# Designing a minibinder for a DUF2240 family protein

Nonpolar side chains gain from being buried, while charged ones resist leaving water unless they find a partner. This site on a DUF2240 family protein from Methanomassiliicoccales mixes both kinds: leucines, isoleucines and a tyrosine lie among arginines and acidic residues, and a binder must accommodate them together.

Target sequence: MTDEPMLCAAAFFRNKGKSVVTEKEFLMGISMDFRWMPYSDAKELLAALLAAKVVKRDGDLIRPAFDVAGADVPVAYRPPADLIRKAAPSRETDSMNFPQIIAFAEKHGMRKKDFISASNALQKRLGISPEAAGLIVLRDNGTDISEIAEKVYSGISRE

Starting binder, 65 residues: SRREAFLDVAKDIAKQLPDLEEQLRFFTNAAQFLRGRASPEALADIVGDNPDLREGVEFLKEILN

Predicted starting complex, target first:
């Protein structure tokens, strides 16, 4: 089974005729040789491919983490213009601030005032951020938090 | 980077804790430890006596060395 990020990586290594490249070689190949995207986008693509474990980094070297020969890469493959947006969460939407979590809670049937009150109480008790406290309030209210949990973790990571 | 690796491992450890409150307390404290604002004993206290999770806390310390 192939998805678009894996297909893109497979096309890259096939076009290069290599099973391993340096990071610089990967970025220049994507941007300058194949002209699939600007250099800055190629950096974001590499970060997304590493995060998704489609490729592996060993020092300066990048190699596929899957069987390239087994991928059905179209002969004239070019990645879609929105590949980076589809392959990895947008940086602008990687995290959620407290107003965004309130909006999510309201969408799932919670009253704003009750949600804020419960979140503030948990924040004081646990010594965590209001965003993290809101996640707990949602879980305790029976809301599926799987969609937003990673965004809350991302917010804690960035401060 | 070491910061990214640290946070990835910390998240994996946190998700093994049985309750969301403990998970978020652990991850918050791990982020503070990375920033030099918390001690590793805080992490050990949250994971308790679980030997696998305590081994994970020792690994987090090694990532920063």
């Amino acid at each position: 089974m192939t998805d678009e990020p894996m297909l893109c990586a497979a096309a890259f290594f096939r076009n290069k005729g290599k099973s391993v490249v340096t990071e610089k070689e990967f970025l220049m190949g994507i941007s300058m040789d194949f002209r699939w995207m600007p250099y800055s986008d190629a950096k974001e693509l590499l970060a997304a491919l590493l995060a998704a474990k489609v490729v592996k980094r060993d020092g300066d070297l990048i190699r596929p983490a899957f069987d390239v020969a087994g991928a059905d890469v179209p002969v004239a493959y070019r990645p879609p213009a929105d590949l980076i947006r589809k392959a990895a969460p947008s940086r602008e939407t990687d995290s959620m601030n407290f107003p965004q979590i309130i909006a999510f809670a309201e969408k799932h049937g919670m009253r704003k005032k009750d949600f804020i009150s419960a979140s503030n109480a948990l924040q004081k008790r646990l010594g965590i951020s209001p965003e993290a406290a809101g996640l707990i309030v949602l879980r305790d209210n029976g809301t599926d938090i799987s969609e937003i949990a990673e965004k809350v973790y991302s917010g804690i990571s960035r401060e | 980077s070491r910061r990214e690796a640290f946070l990835d491992v910390a998240k994996d450890i946190a998700k093994q804790l049985p309750d969301l409150e403990e998970q978020l307390r652990f991850f918050t404290n791990a982020a503070q430890f990375l920033r030099g604002r918390a001690s590793p004993e805080a992490l050990a206290d949250i994971v308790g006596d679980n030997p696998d999770l305590r081994e994970g806390v020792e690994f987090l310390k090694e990532i920063l060395n």

All structures and binding effects described here are computed, not measured in a laboratory. Each variant makes one replacement in the baseline, the best design so far, and is compared with it.

## The binder's first and second helices

Is changing binder Phe27 to Asp neutral for predicted binding?

Result: No, it is strongly detrimental. Phe27, in helix 2, rests against target Tyr153 and Ile156. The variant has no reliable bound arrangement, probably because a short, charged side chain is a poor partner for these largely nonpolar groups.

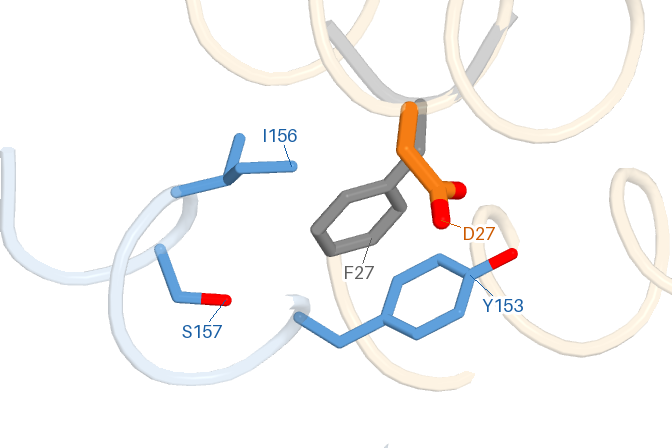
Phe27 to Asp, with the old side chain gray, the new one orange, and target Tyr153, Ile156 and Ser157 blue. Dashes in these pictures mark polar contacts in a single prediction; the discussion ignores those that don't recur across predictions.

Does Leu20 to Lys make this a better binder?

Result: No, it is predicted to be a far worse one. Leu20, early in helix 2, lies against target Ile136 and Arg139, and the variant cannot be placed with confidence. Lysine would bring positive charge beside both a hydrocarbon side chain and an arginine, a likely mismatch with each.

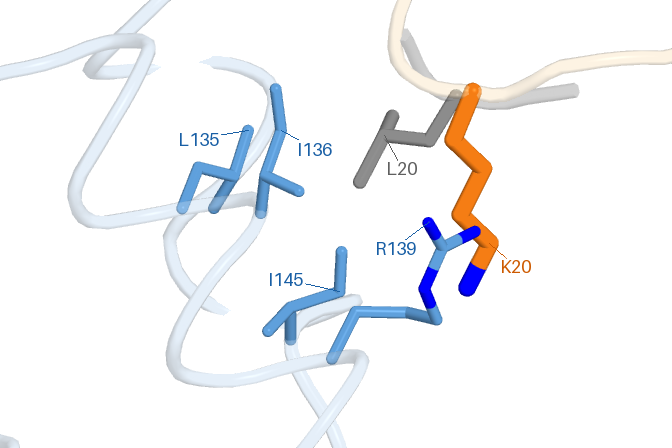
Leu20 to Lys, with target Leu135, Ile136, Arg139 and Ile145.

Does Lys11 to Phe weaken the binder's hold on the target?

Result: Yes, modelled binding is weaker. From helix 1, Lys11 forms a salt bridge with target Glu150 and leans on target Tyr153. The variant's placement is uncertain, but phenylalanine cannot pair with glutamate, which suggests that the charge matters.

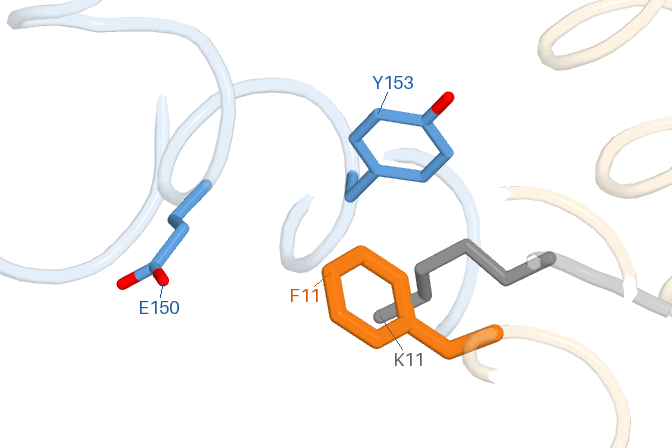
Lys11 to Phe, with target Glu150 and Tyr153.

Is binder Phe27 to Met a neutral replacement?

Result: No, it is predicted to be very harmful. No dependable complex emerges. Methionine is nonpolar, so that property alone seems insufficient: a flexible chain may be unable to reproduce the broad face that the ring offers target Tyr153 and Ile156.

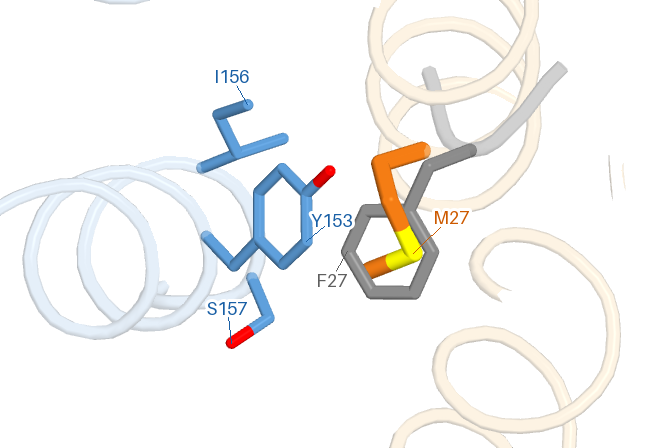
Phe27 to Met, with target Tyr153, Ile156 and Ser157.

Does Arg35 to Asn improve the binder?

Result: No, computed binding is worse. Arg35 reaches from helix 2 to hydrogen-bond with the backbone of target Ile156 and Ser157, and it also contacts target Glu159. Asparagine can donate hydrogen bonds but is probably too short here, although the variant's geometry is too uncertain to confirm this.

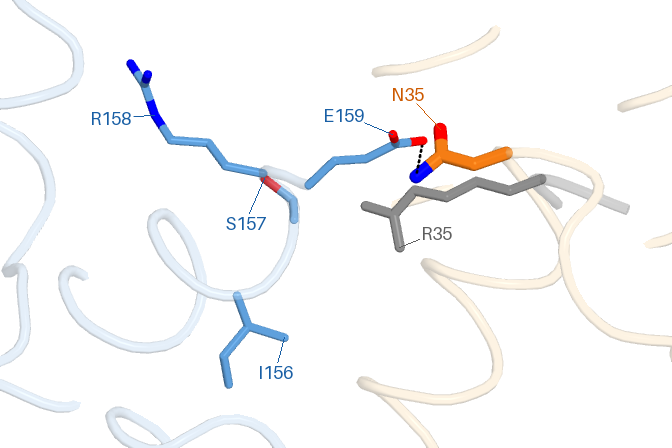
Arg35 to Asn, with target Ile156, Ser157, Arg158 and Glu159.

## Around target Tyr153 and Ile128

Does Gln23 to Lys make this a weaker binder?

Result: Yes, it is predicted to be weaker. Both the old and the new side chain at this helix 2 position only graze target Tyr153, so the contacts do not explain the loss.

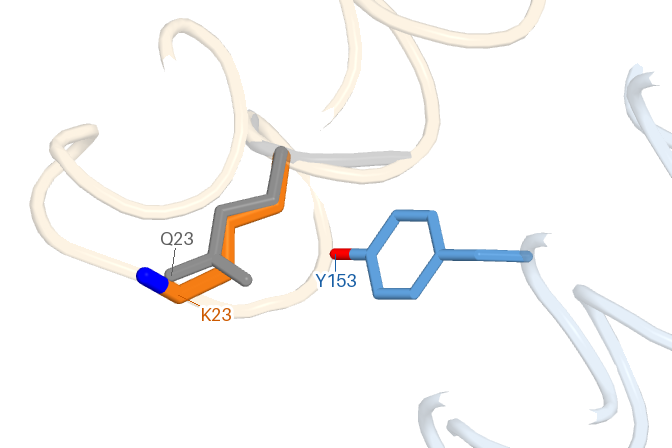
Gln23 to Lys, with target Tyr153.

Is binder Thr28 to Ala neutral as far as binding goes?

Result: No, it is computed to be detrimental. Thr28, in helix 2, meets Ile128 in a target loop. With alanine, the binder has no well-defined position, perhaps because a lone methyl group covers too little of that isoleucine.

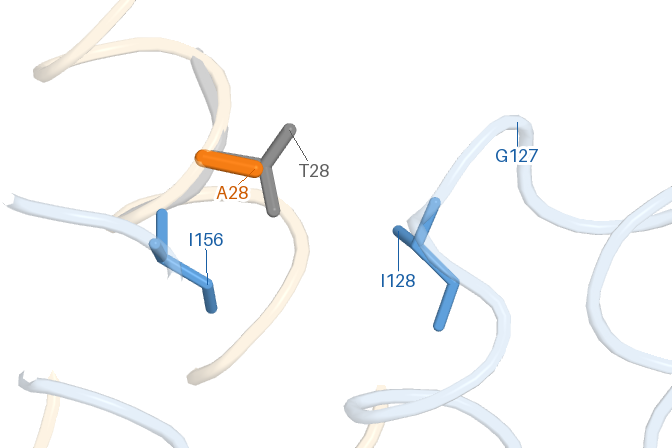
Thr28 to Ala, with target Gly127, Ile128 and Ile156.

Does Lys11 to Glu give a better binder?

Result: No, the prediction is for a worse one. Glutamate still lies against target Tyr153, but the salt bridge to target Glu150 gives way to neighbouring negative charges. Together with the phenylalanine variant, this points to a need for positive charge at binder position 11.

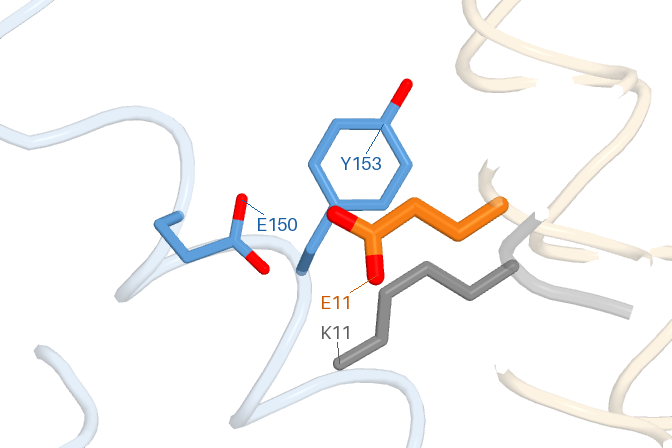
Lys11 to Glu, with target Glu150 and Tyr153.

Does changing binder Phe27 to Ile weaken binding?

Result: Yes, predicted binding is far weaker. Isoleucine is hydrophobic but branches close to the backbone, and it yields no trustworthy fit against target Tyr153 and Ile156. Aspartate, methionine and isoleucine all lack the large, flat ring, which is probably what this patch needs.

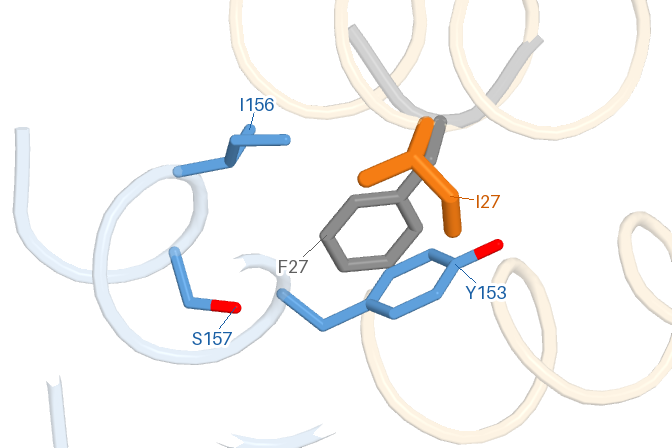
Phe27 to Ile, with target Tyr153, Ile156 and Ser157.

## Beside target Leu126

Is binder Glu21 to Gln a neutral change?

Result: No, modelled binding suffers. Glu21, in helix 2, pairs with target Arg125, touches target Leu126 and Ile136, and sits near the like charge of target Asp140. Glutamine keeps the nonpolar contacts but loses the salt bridge, and binder Arg25 loses contact with target Leu126. These losses apparently outweigh any relief from repulsion.

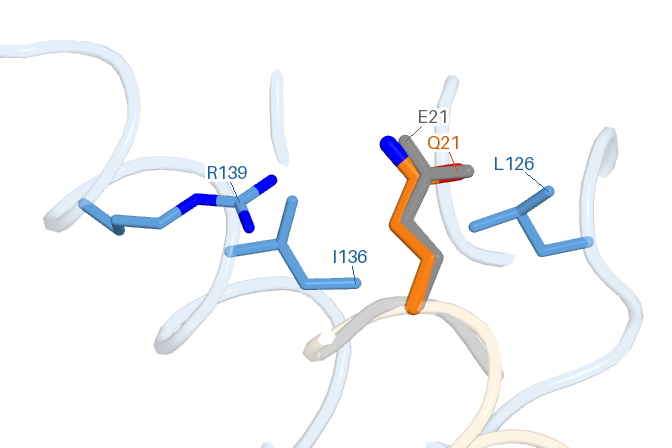
Glu21 to Gln, with target Leu126, Ile136 and Arg139.

Does Arg25 to Asp make the binder better?

Result: No, it is expected to bind far worse. Arg25, also in helix 2, rests on target Leu126, and the variant gives no convincing bound structure. Arginine's long chain can probably cover leucine while keeping its charge in water, whereas aspartate carries its charge on a short stem.

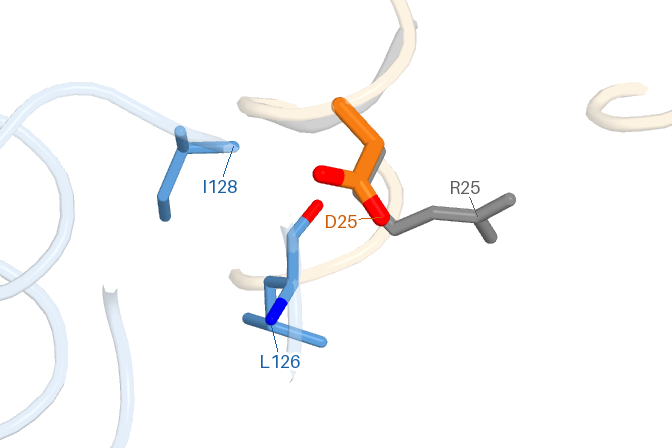
Arg25 to Asp, with target Leu126 and Ile128.

## Facing target Ser157, Glu150 and Ile128

Does Leu7 to Phe make this a weaker binder?

Result: No, it is predicted to be a stronger one, and the variant becomes the baseline. Both side chains reach from helix 1 to target Ser157. The ring gains no new partner, so a fuller fit against the same residue is only a possible explanation.

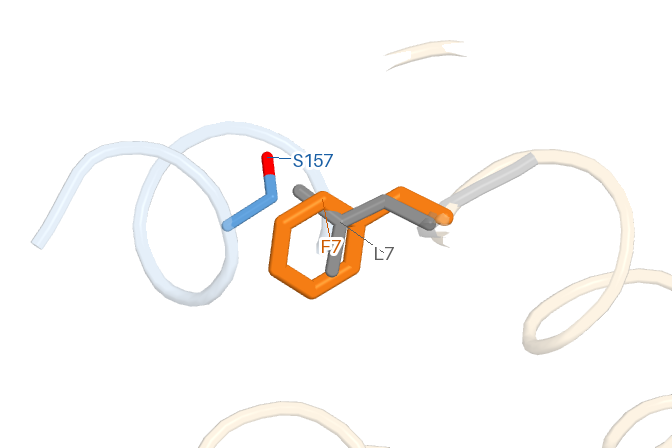
Leu7 to Phe, with target Ser157.

Is binder Lys15 to Pro neutral for binding?

Result: No, the computed effect is detrimental. Lys15 forms a salt bridge with target Glu150, while proline makes no lasting target contact. Proline also lacks a backbone amide hydrogen and may disturb helix 1. A new salt bridge between binder Arg35 and target Glu159 does not make up the difference.

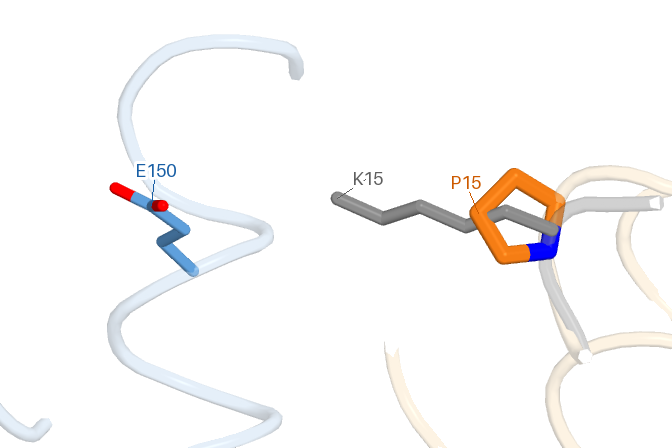
Lys15 to Pro, with target Glu150.

Does Thr28 to Phe improve the binder?

Result: Yes, predicted binding improves, and Phe28 joins Phe7 in the baseline. The ring keeps the contact with target Ile128 and extends to target Ser129. Given the loss with alanine, this position seems to reward greater coverage of the target loop.

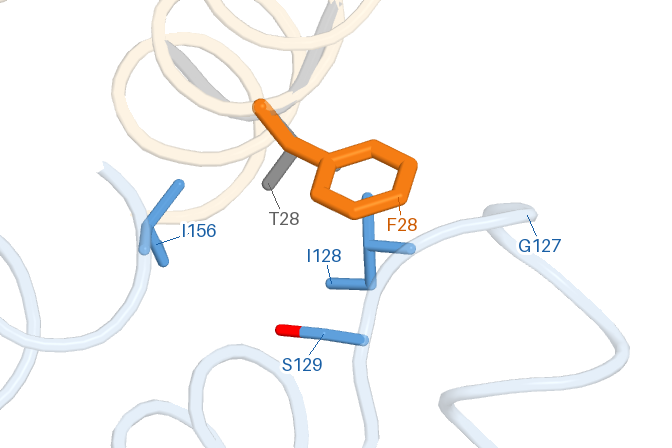
Thr28 to Phe, with target Gly127, Ile128, Ser129 and Ile156.

## Along binder helix 1

Does binder Arg3 to His weaken binding?

Result: No, modelled binding is about the same, and the baseline keeps arginine. Arg3 donates a hydrogen bond to the backbone of target Ser157, whereas histidine finds no consistent partner. That bond appears to contribute little.

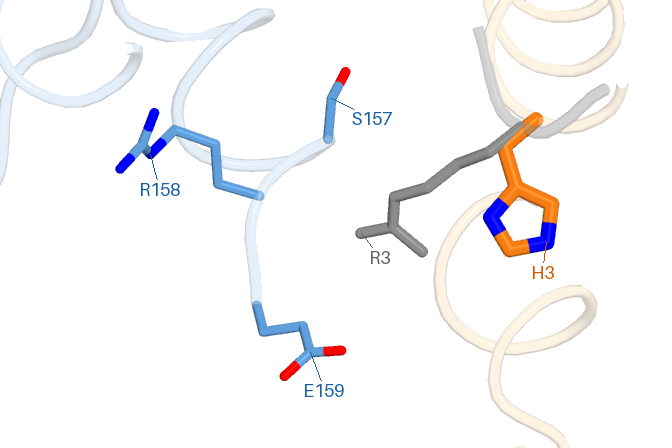
Arg3 to His, with target Ser157, Arg158 and Glu159.

Is binder Asp8 to Gln a neutral replacement?

Result: Yes, it is predicted to be roughly neutral, and it is not carried forward. Asp8 only brushes target Tyr39, Ser40 and Lys43, and glutamine makes no persistent contact, so there is probably little to lose here.

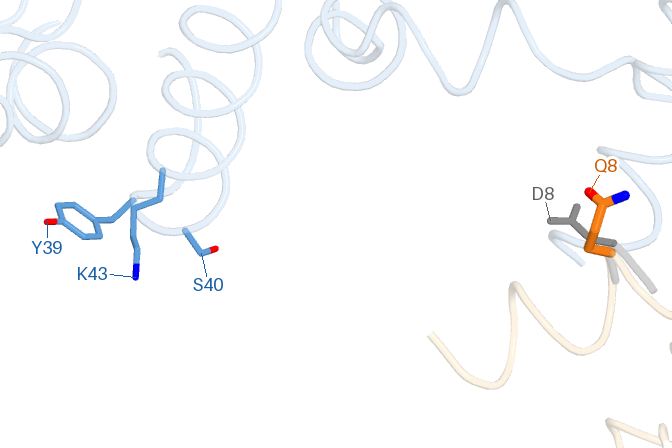
Asp8 to Gln, with target Tyr39, Ser40 and Lys43.

Does Lys11 to Arg make this a better binder?

Result: Yes, computed binding is better, and Arg11 enters the baseline. It preserves the salt bridge to target Glu150 and the contact with target Tyr153, while binder Lys15 loses its own bridge to that glutamate. Arginine's flat, charged tip may suit both partners better, though the contacts alone do not explain the gain.

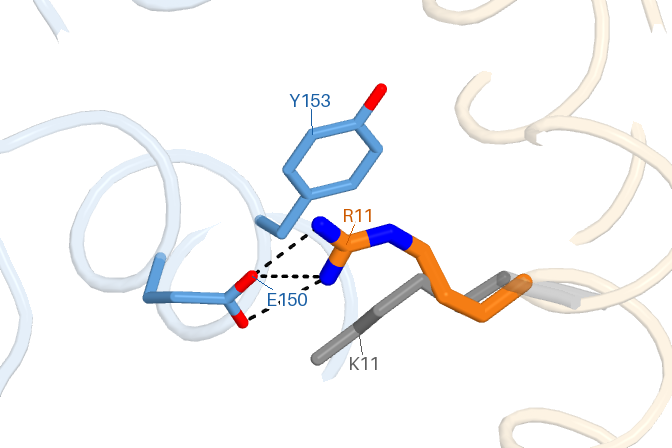
Lys11 to Arg, with target Glu150 and Tyr153.

## The whole interface

The best design overall combines Leu7 to Phe, Thr28 to Phe and Lys11 to Arg. It is predicted to bind far better than the starting binder, and its interface is modelled with confidence.

Final binder: SRREAFFDVARDIAKQLPDLEEQLRFFFNAAQFLRGRASPEALADIVGDNPDLREGVEFLKEILN

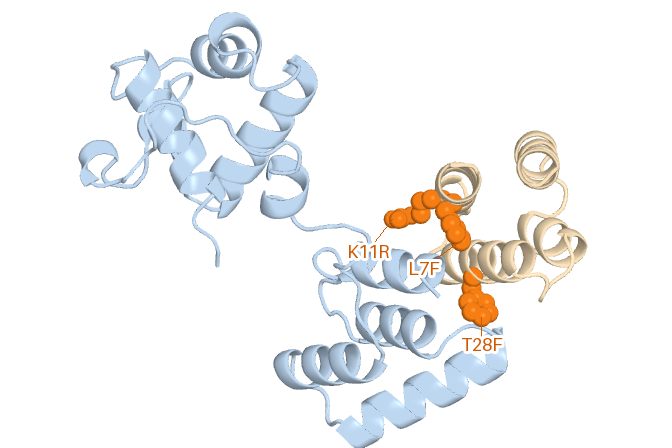
The final complex, with the target pale blue, the binder pale orange, and the replaced side chains Phe7, Arg11 and Phe28 as orange spheres.

## What this target wants from a binder

The predictions favor a nonpolar face on binder helix 2: Leu20 against target Ile136, Phe27 against target Tyr153 and Ile156, and a large side chain such as Phe28 over target Ile128 and Ser129. Binder Leu24 contacts target Ala132, Leu135, Ile136 and Tyr153, although no variant tests its importance. On helix 1, phenylalanine is preferred to leucine at position 7, beside target Ser157.

Around that face, they favor complementary charges and long side chains. Binder position 11 does best with a positive residue, especially arginine, facing target Glu150, and position 21 with glutamate facing target Arg125. Binder Arg25 and Arg35 appear to supply the reach needed for target Leu126 and the backbone of target Ile156 and Ser157, respectively. Binder positions 3 and 8 tolerate the replacements tried.

The predictions argue against removing the binder's ring at position 27, placing lysine at 20 or 23, shortening the side chains at 25, 28 or 35, giving up the complementary charge at 11 or 21, and putting proline into helix 1 at position 15.